# Point mutations in a nanobody designed against NapD

## The starting design

The starting design is a 125-residue nanobody (VHH) modelled against the chaperone NapD from Gammaproteobacteria. All structures here are computed, and the effect of each mutation is inferred from the predicted complex rather than measured.

Target sequence: MPDCIQIASLLVHARPELLGAVKANLARLPHLELHQESPLGKLVVVLEAEQEEQILATLEAIHSLPGVLNAVLVYHETVEQPDAPQKPAADAPVGLAAGGTR

Starting binder sequence: QVQLVETGGGLVQAGGSLRLSCAASGRTDSIVAMAWFRQAPGTEREFVALIFRSGTALYADSVKGRFVISRDNDKNMAYLQMNSLKSEDTAIYYCGALSLGSVLYYNRPEYYDYWGQGTQVTVSS

Backbone model:
């Protein structure tokens, strides 16, 4: 069991005409949730991973998807694992649900 | 379906170099990265290196600075340049193809659905 978990928010910019296909491919990624989207192709996804290298690997995979113009890390927090779990809320405002450090 | 074929293994003296090649064919458009793993007798298959279509590479700590992974996307080829070889590098080297759904587990061999037959690398002292 890892001592820490990584919570990352990624901004994905997709070609609007391929937005459905990009969303379908994003849904295949484990531990990744779509939190916001716009018809202009801006997507905010949140990743929970055990190691920072997994965030990099996920970013590289997303960047390689057909229809993805760019994918960047916009927020990253390392959360120490307590005896009990913590989670961010869907659609949560910045800061509260981003799983900030203690 | 993806087929992978490794070439370039052989016998080499410690301190020497060897270059492995992996050719991918079939439905390669679903593959986000190509990876090398190795397995010595009595051990589990261990991660060596991975390269994404973008050219970004990840390495196991044991090979950083000595091995270089590269790729040719037009030919669907991945290459592993192995320099400063040591006896502990002796193993069968396997090429693997990583699908999108397994990307978090890029260093875990059980998450790879496609493997080559392997190529033996033997480093003599």
């Amino acid at each position: 069991m890892p001592d820490c978990i990584q919570i990352a928010s990624l901004l994905v910019h997709a070609r609007p005409e391929l937005l459905g296909a990009v969303k379908a491919n994003l849904a295949r990624l484990p531990h990744l949730e779509l939190h916001q989207e716009s018809p202009l192709g801006k997507l905010v996804v949140v990743l929970e991973a055990e190691q920072e290298e997994q965030i990099l690997a996920t970013l590289e995979a997303i960047h390689s998807l057909p229809g993805v113009l760019n994918a960047v890390l916009v927020y990253h927090e390392t959360v120490e694992q307590p005896d009990a779990p913590q989670k961010p809320a869907a659609d949560a405002p910045v800061g509260l649900a981003a799983g900030g450090t203690r | 379906q993806v087929q992978l074929v490794e070439t370039g293994g052989g016998l080499v003296q410690a301190g020497g170099s060897l270059r492995l090649s992996c050719a991918a064919s079939g439905r390669t458009d679903s593959i986000v990265a190509m990876a090398w793993f190795r397995q010595a007798p009595g051990t589990e298959r261990e991660f060596v290196a991975l390269i994404f279509r973008s050219g970004t590479a990840l390495y196991a700590d044991s090979v950083k600075g000595r091995f270089v992974i590269s790729r040719d996307n037009d030919k669907n080829m991945a290459y592993l340049q192995m320099n400063s070889l040591k006896s502990e590098d002796t193993a069968i080297y396997y090429c693997g193809a990583l699908s999108l759904g397994s990307v978090l587990y890029y260093n875990r061999p059980e998450y790879y659905d496609y493997w080559g037959q392997g190529t033996q690398v033997t480093v003599s002292s």

Numbering is sequential along each chain and follows no antibody scheme. The binder's CDR2 and CDR3 loops cover two target helices and the residues beside them. In CDR2, F52 rests on target A57 and E60, while S54 and T56 hydrogen-bond to that glutamate. In CDR3, L100 lies against target N25, R28, L29 and L65, and V103 against target L29, A57 and A61. Binder L104, Y105 and Y106 extend the interface toward target H31, E53 and Q54.

Each mutant changes a single binder residue in the current lead, which is initially the starting design.

## V to Y at position 103

For the V to Y mutant at position 103, predicted affinity falls relative to the current lead. Tyrosine keeps the valine's contacts with target L29, A57 and A61 and adds P30 and T58. Binder L58 also reaches target E53, but binder L100 gives up target N25, R28 and L29 for A61. The large ring probably gains its contacts at the expense of neighbouring CDR3 packing.

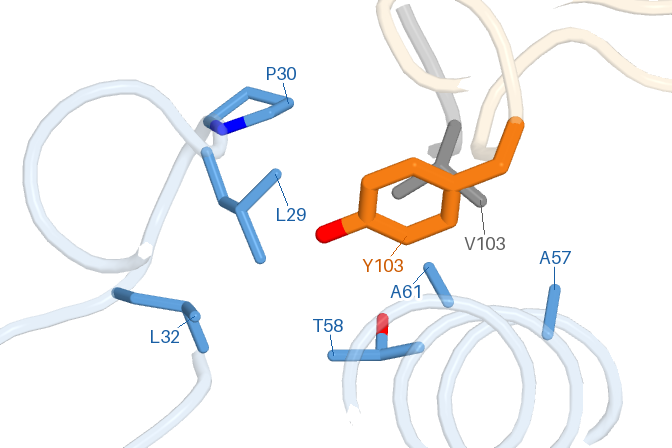
V to Y at position 103, with the old side chain in gray, the new one in orange and target residues including L29, A57 and A61 in blue. These views use one predicted model apiece and draw its polar contacts as dashes; the text follows the consensus of the predictions, so the two can differ.

## Y to I at position 106

Changing Y to I at position 106 sharply reduces predicted binding. The tyrosine lies against target E53 and A57, whereas the mutant cannot be placed reliably on the target. A branched aliphatic side chain may be a poor substitute for a flat ring on this helix.

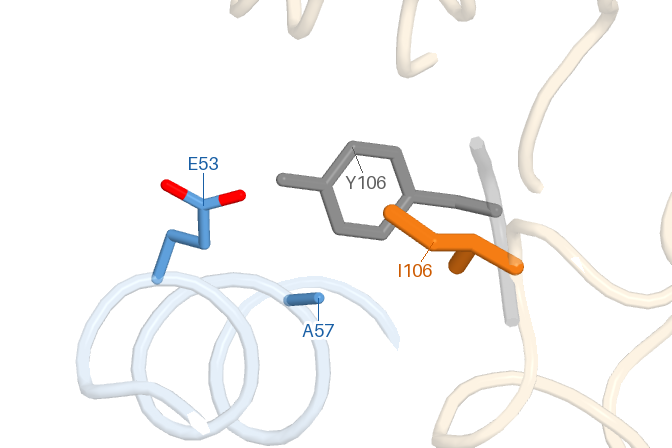
Y to I at position 106, with target E53 and A57.

## F to Y at position 52

In the F to Y mutant at position 52, predicted recognition of the target is poorer than in the current lead. Phenylalanine touches target A57 and E60, but tyrosine retains only E60. The added hydroxyl may be hard to accommodate, shifting the ring off the alanine's nonpolar methyl group.

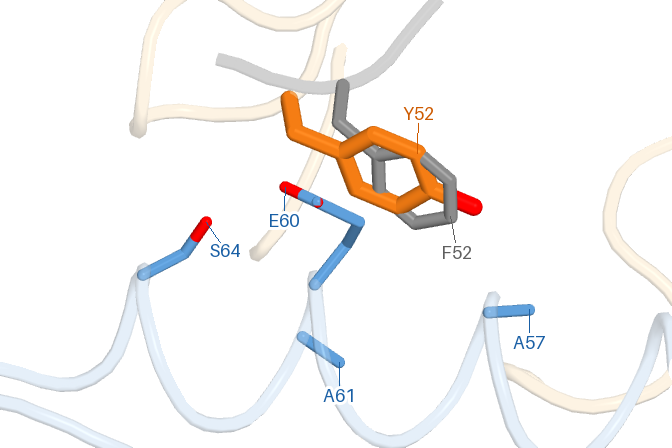
F to Y at position 52, with target A57, E60, A61 and S64.

## L to H at position 100

When L to H at position 100 is modelled, the complex is destabilized. Histidine makes no consistent target contact in place of the leucine's packing against target N25, R28, L29 and L65, and the binder docks differently. The polar imidazole is probably a poor partner for the target's leucines.

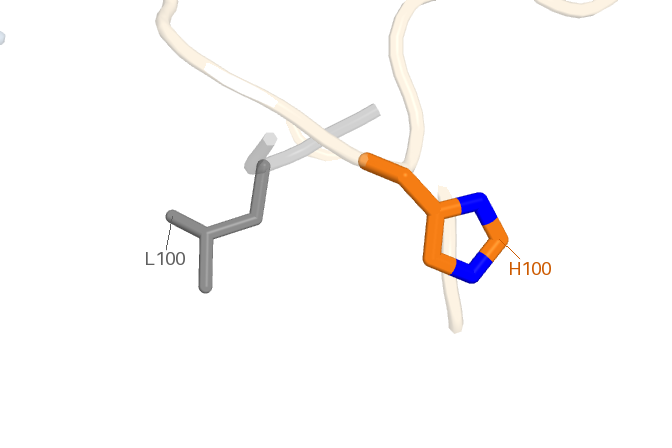
L to H at position 100, with the old binder superimposed on the new pose and no target residue near enough to draw.

## Y to E at position 106

In the Y to E mutant at position 106, binding is predicted to be far weaker than in the current lead. The ring that covered target E53 and A57 is gone, and no dependable binding mode emerges. Charge repulsion from target E53 plausibly compounds the loss of packing.

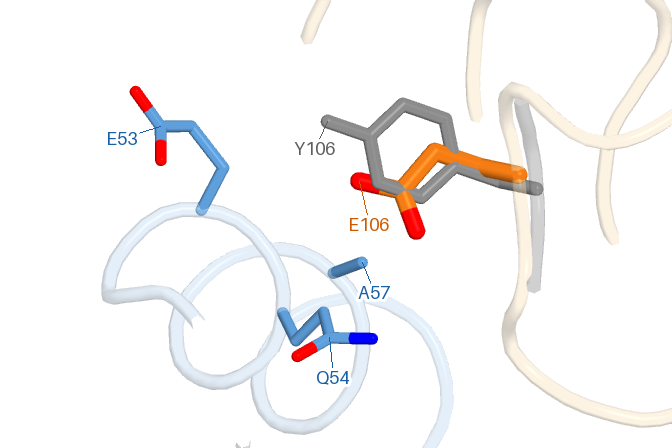
Y to E at position 106, overlaid on the earlier pose beside target E53, Q54 and A57.

## F to R at position 52

For the F to R mutant at position 52, computed affinity falls steeply. Arginine could in principle pair with target E60, yet the phenylalanine's packing against target A57 and E60 gives way to an uncertain placement of the binder. This suggests that a nonpolar ring matters more here than complementary charge.

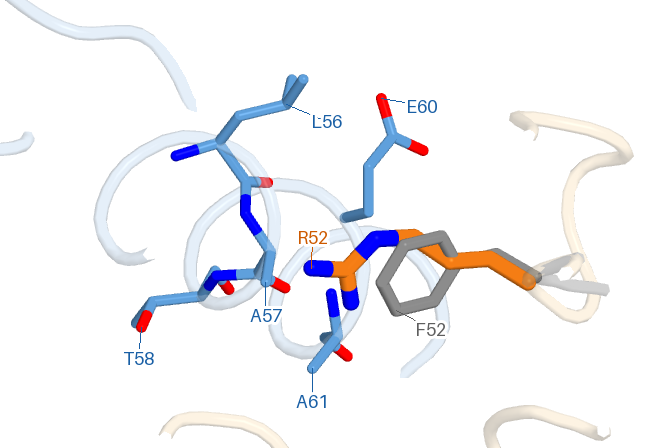
F to R at position 52, overlaid on the earlier pose near target L56, A57, E60 and A61.

## Y to F at position 106

Changing Y to F at position 106 leaves predicted binding about as it was. Phenylalanine preserves the contacts with target E53 and A57 and adds Q54, while binder Y105 loses its hydrogen bond to target H31. Set against isoleucine and glutamate, this points to the ring as the useful feature and the hydroxyl as dispensable. The current lead keeps Y106.

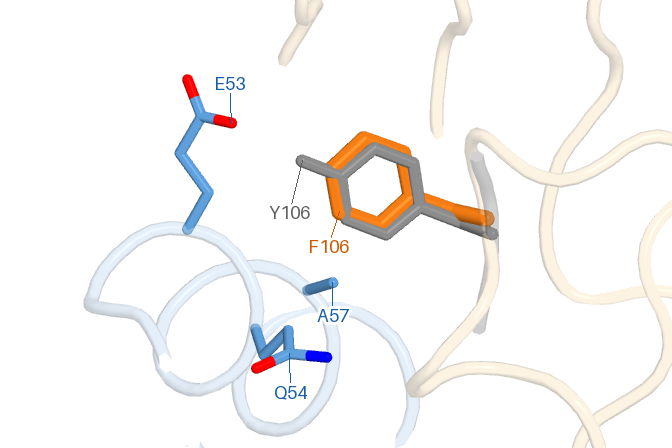
Y to F at position 106, with target E53, Q54 and A57.

## V to G at position 103

In the V to G mutant at position 103, modelled recognition is much poorer than in the current lead, and the binder's position is unresolved. Glycine has no side chain to cover target L29, A57 and A61, and it may also loosen the loop. Together with the tyrosine result, this suggests a hydrophobic site suited to a modest side chain.

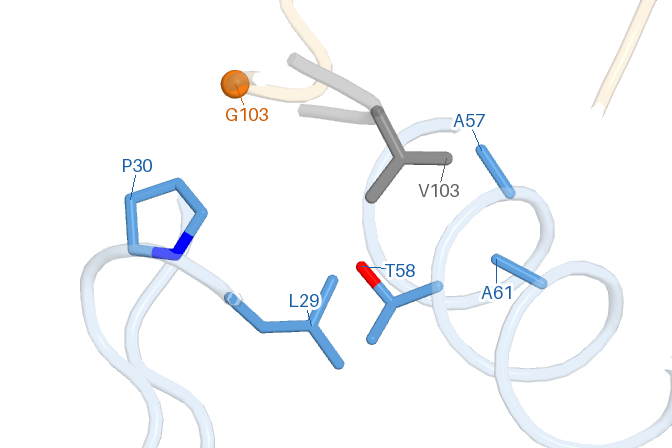
V to G at position 103, overlaid on the earlier pose near target L29, A57 and A61.

## S to L at position 54

When S to L at position 54 is modelled, the stability of the complex is essentially unaffected. The serine's hydrogen bond to target E60 disappears, and leucine leans on target H63 instead. The new contact may offset the lost one, and the mutation is not carried forward.

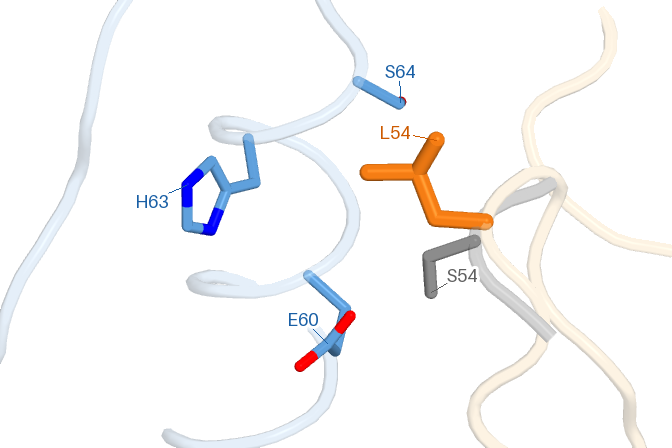
S to L at position 54, with target E60, H63 and S64.

## F to K at position 52

In the F to K mutant at position 52, association with the target is expected to be far weaker than in the current lead. Without the ring against target A57 and E60, no well-defined complex is obtained. Like arginine, a flexible, charged lysine seems unable to replace aromatic packing.

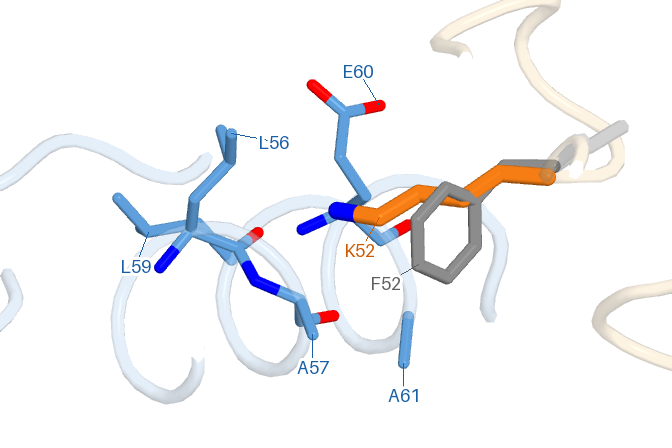
F to K at position 52, overlaid on the earlier pose near target L56, A57, E60 and A61.

## L to Q at position 104

For the L to Q mutant at position 104, predicted affinity stays roughly level. Leucine contacts target P30, H31, L47 and Q54, whereas glutamine lies against target A49 and Q54 and hydrogen-bonds to the backbone of target E48. Both bond to target Q54 through their own backbone, which may help explain the tolerance. The current lead keeps L104.

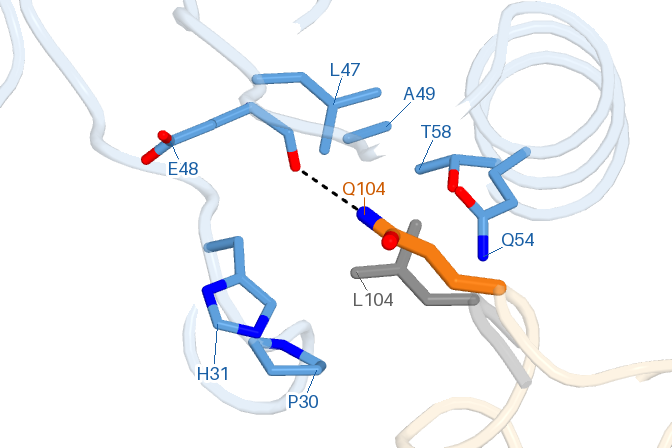
L to Q at position 104, with target residues including H31, L47, E48, A49 and Q54.

## G to A at position 101

Changing G to A at position 101 boosts predicted binding, and this mutant becomes the current lead. Both residues only graze target R28 and P30. Elsewhere, binder T56 gains contact with target L56, and binder Y105 loses its hydrogen bond to target H31. These contacts do not clearly explain the gain, though alanine may steady CDR3 by restricting its backbone while adding little bulk.

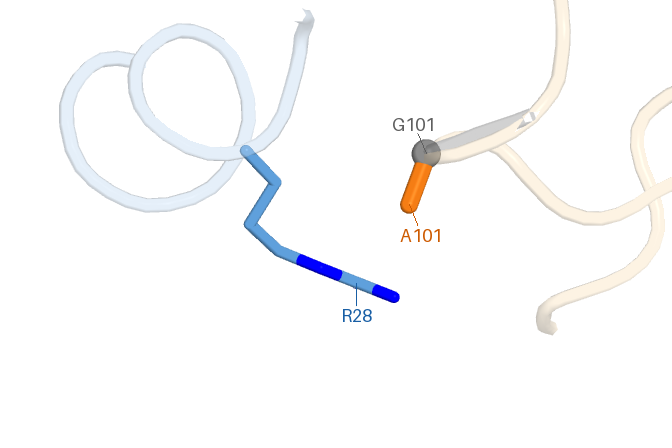
G to A at position 101 near target R28, with the old binder superimposed on the new pose.

## F to R at position 52

In the F to R mutant at position 52, now made alongside A101, predicted recognition is far poorer than in the current lead. Removing the ring from target A57 and E60 again leaves the binder without a reliable placement. The alanine in CDR3 apparently cannot make up for this loss in CDR2.

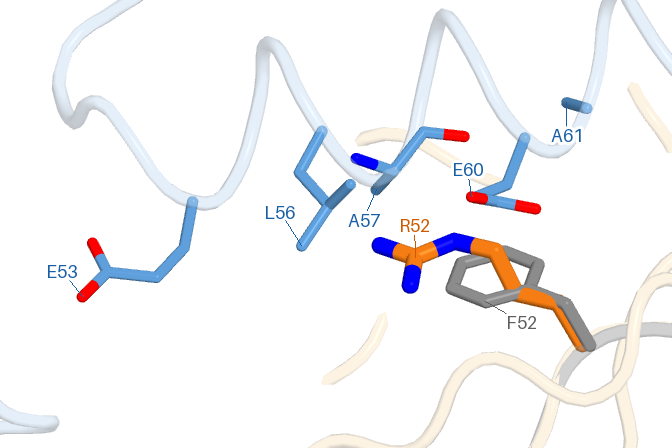
F to R at position 52, overlaid on the earlier pose near target E53, A57, E60 and A61.

## S to T at position 54

When S to T at position 54 is modelled, the complex is stabilized, and T54 joins A101 in the current lead. Threonine keeps the serine's hydrogen bond to target E60, and binder V103 picks up contact with target L29, as seen in the starting design. The branched side chain may hold its hydroxyl in a favorable orientation, although its own contacts do not reveal the cause.

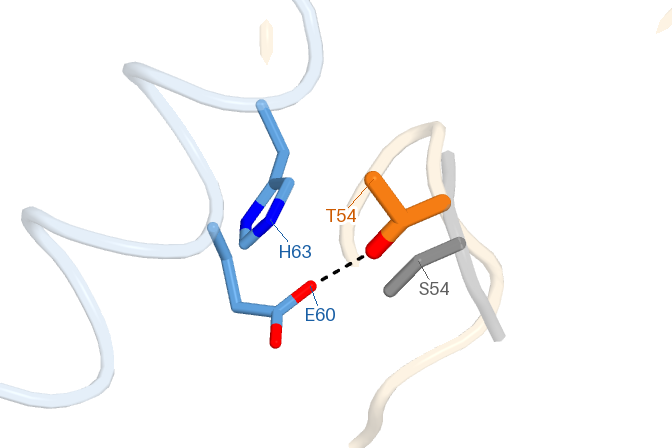
S to T at position 54, with target E60 and H63.

## L to Y at position 100

In the L to Y mutant at position 100, binding is predicted to be stronger than in the current lead, and the mutation is carried forward. Tyrosine retains the leucine's contacts with target N25, R28, L29 and L65, adds A61, and hydrogen-bonds to the backbone of N25. Binder V103 meanwhile loses contact with target L29. Unlike histidine, tyrosine seems to combine enough nonpolar surface for this patch with the reach to find a polar partner.

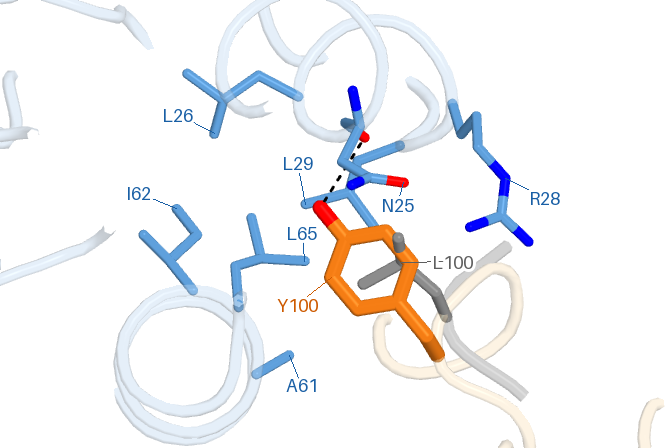
L to Y at position 100, with target residues including N25, R28, L29, A61 and L65.

## V to R at position 103

For the V to R mutant at position 103, predicted affinity drops far below that of the current lead. Valine sits on target A57 and A61, while the arginine mutant has no clearly defined binding mode. A long, charged side chain probably fits neither the size nor the chemistry of this site.

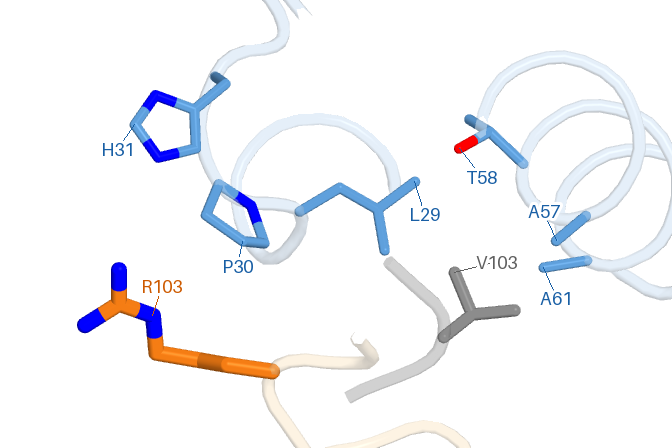
V to R at position 103, overlaid on the earlier pose near target L29, P30, A57 and A61.

## A to Q at position 101

Changing A to Q at position 101 reduces predicted binding, so A101 stays. Alanine only brushes target R28, L29 and P30, and glutamine likewise skims R28 and P30. The larger changes lie elsewhere: binder Y100 loses its packing against target N25 and R28 and trades its hydrogen bond to the N25 backbone for one to target S64. Binder R53 gains contact with target S64, and binder V103 with target P30. The bulkier residue may act indirectly, by shifting Y100 out of its favored position.

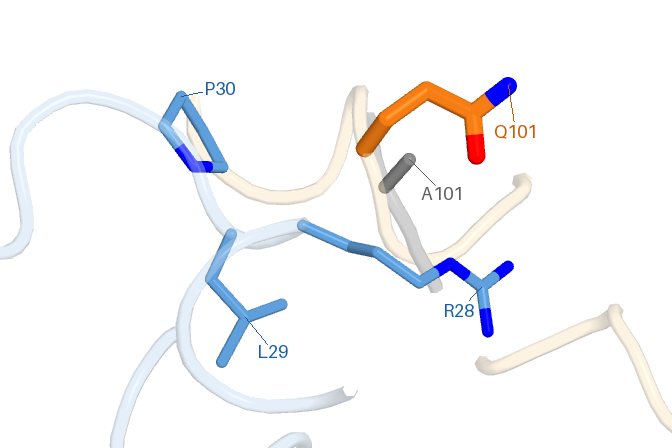
A to Q at position 101, with target R28, L29 and P30.

## The final design

The best design combines G to A at position 101, S to T at position 54 and L to Y at position 100. It is predicted to bind far better than the starting design, and its interface is modelled with confidence.

Final binder sequence: QVQLVETGGGLVQAGGSLRLSCAASGRTDSIVAMAWFRQAPGTEREFVALIFRTGTALYADSVKGRFVISRDNDKNMAYLQMNSLKSEDTAIYYCGALSYASVLYYNRPEYYDYWGQGTQVTVSS

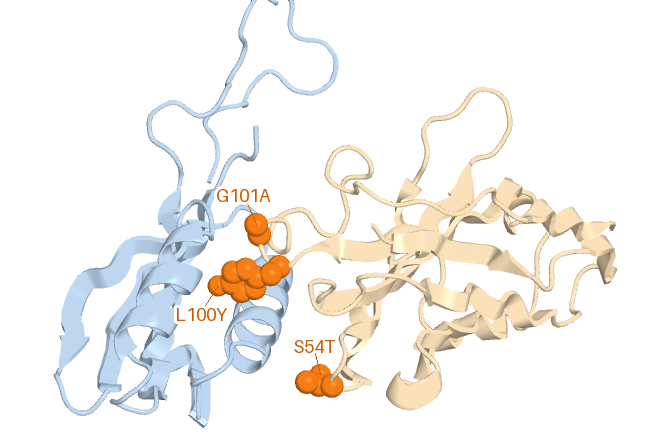
The whole final complex, with the target in pale blue, the binder in pale orange and the side chains that differ from the start as orange spheres.

## What NapD wants from a binder

The predictions favor nonpolar packing along the target helix bearing A57 and A61. This calls for phenylalanine at binder position 52, a compact valine at 103 and an aromatic ring, tyrosine or phenylalanine, at 106. Tyrosine is favored at binder position 100, where it covers target L29, A61 and L65 and bonds to the backbone of target N25.

Around this core, the favored design has threonines at binder positions 54 and 56 bonding to target E60, and a small alanine at 101. Binder position 104 accepts leucine or glutamine, both of which keep the backbone bond to target Q54.

The predictions argue most strongly against arginine or lysine at binder position 52, despite the nearby target E60, against glycine or arginine at 103, and against isoleucine or glutamate at 106. They also disfavor tyrosine at 52 or 103, histidine at 100 and glutamine at 101.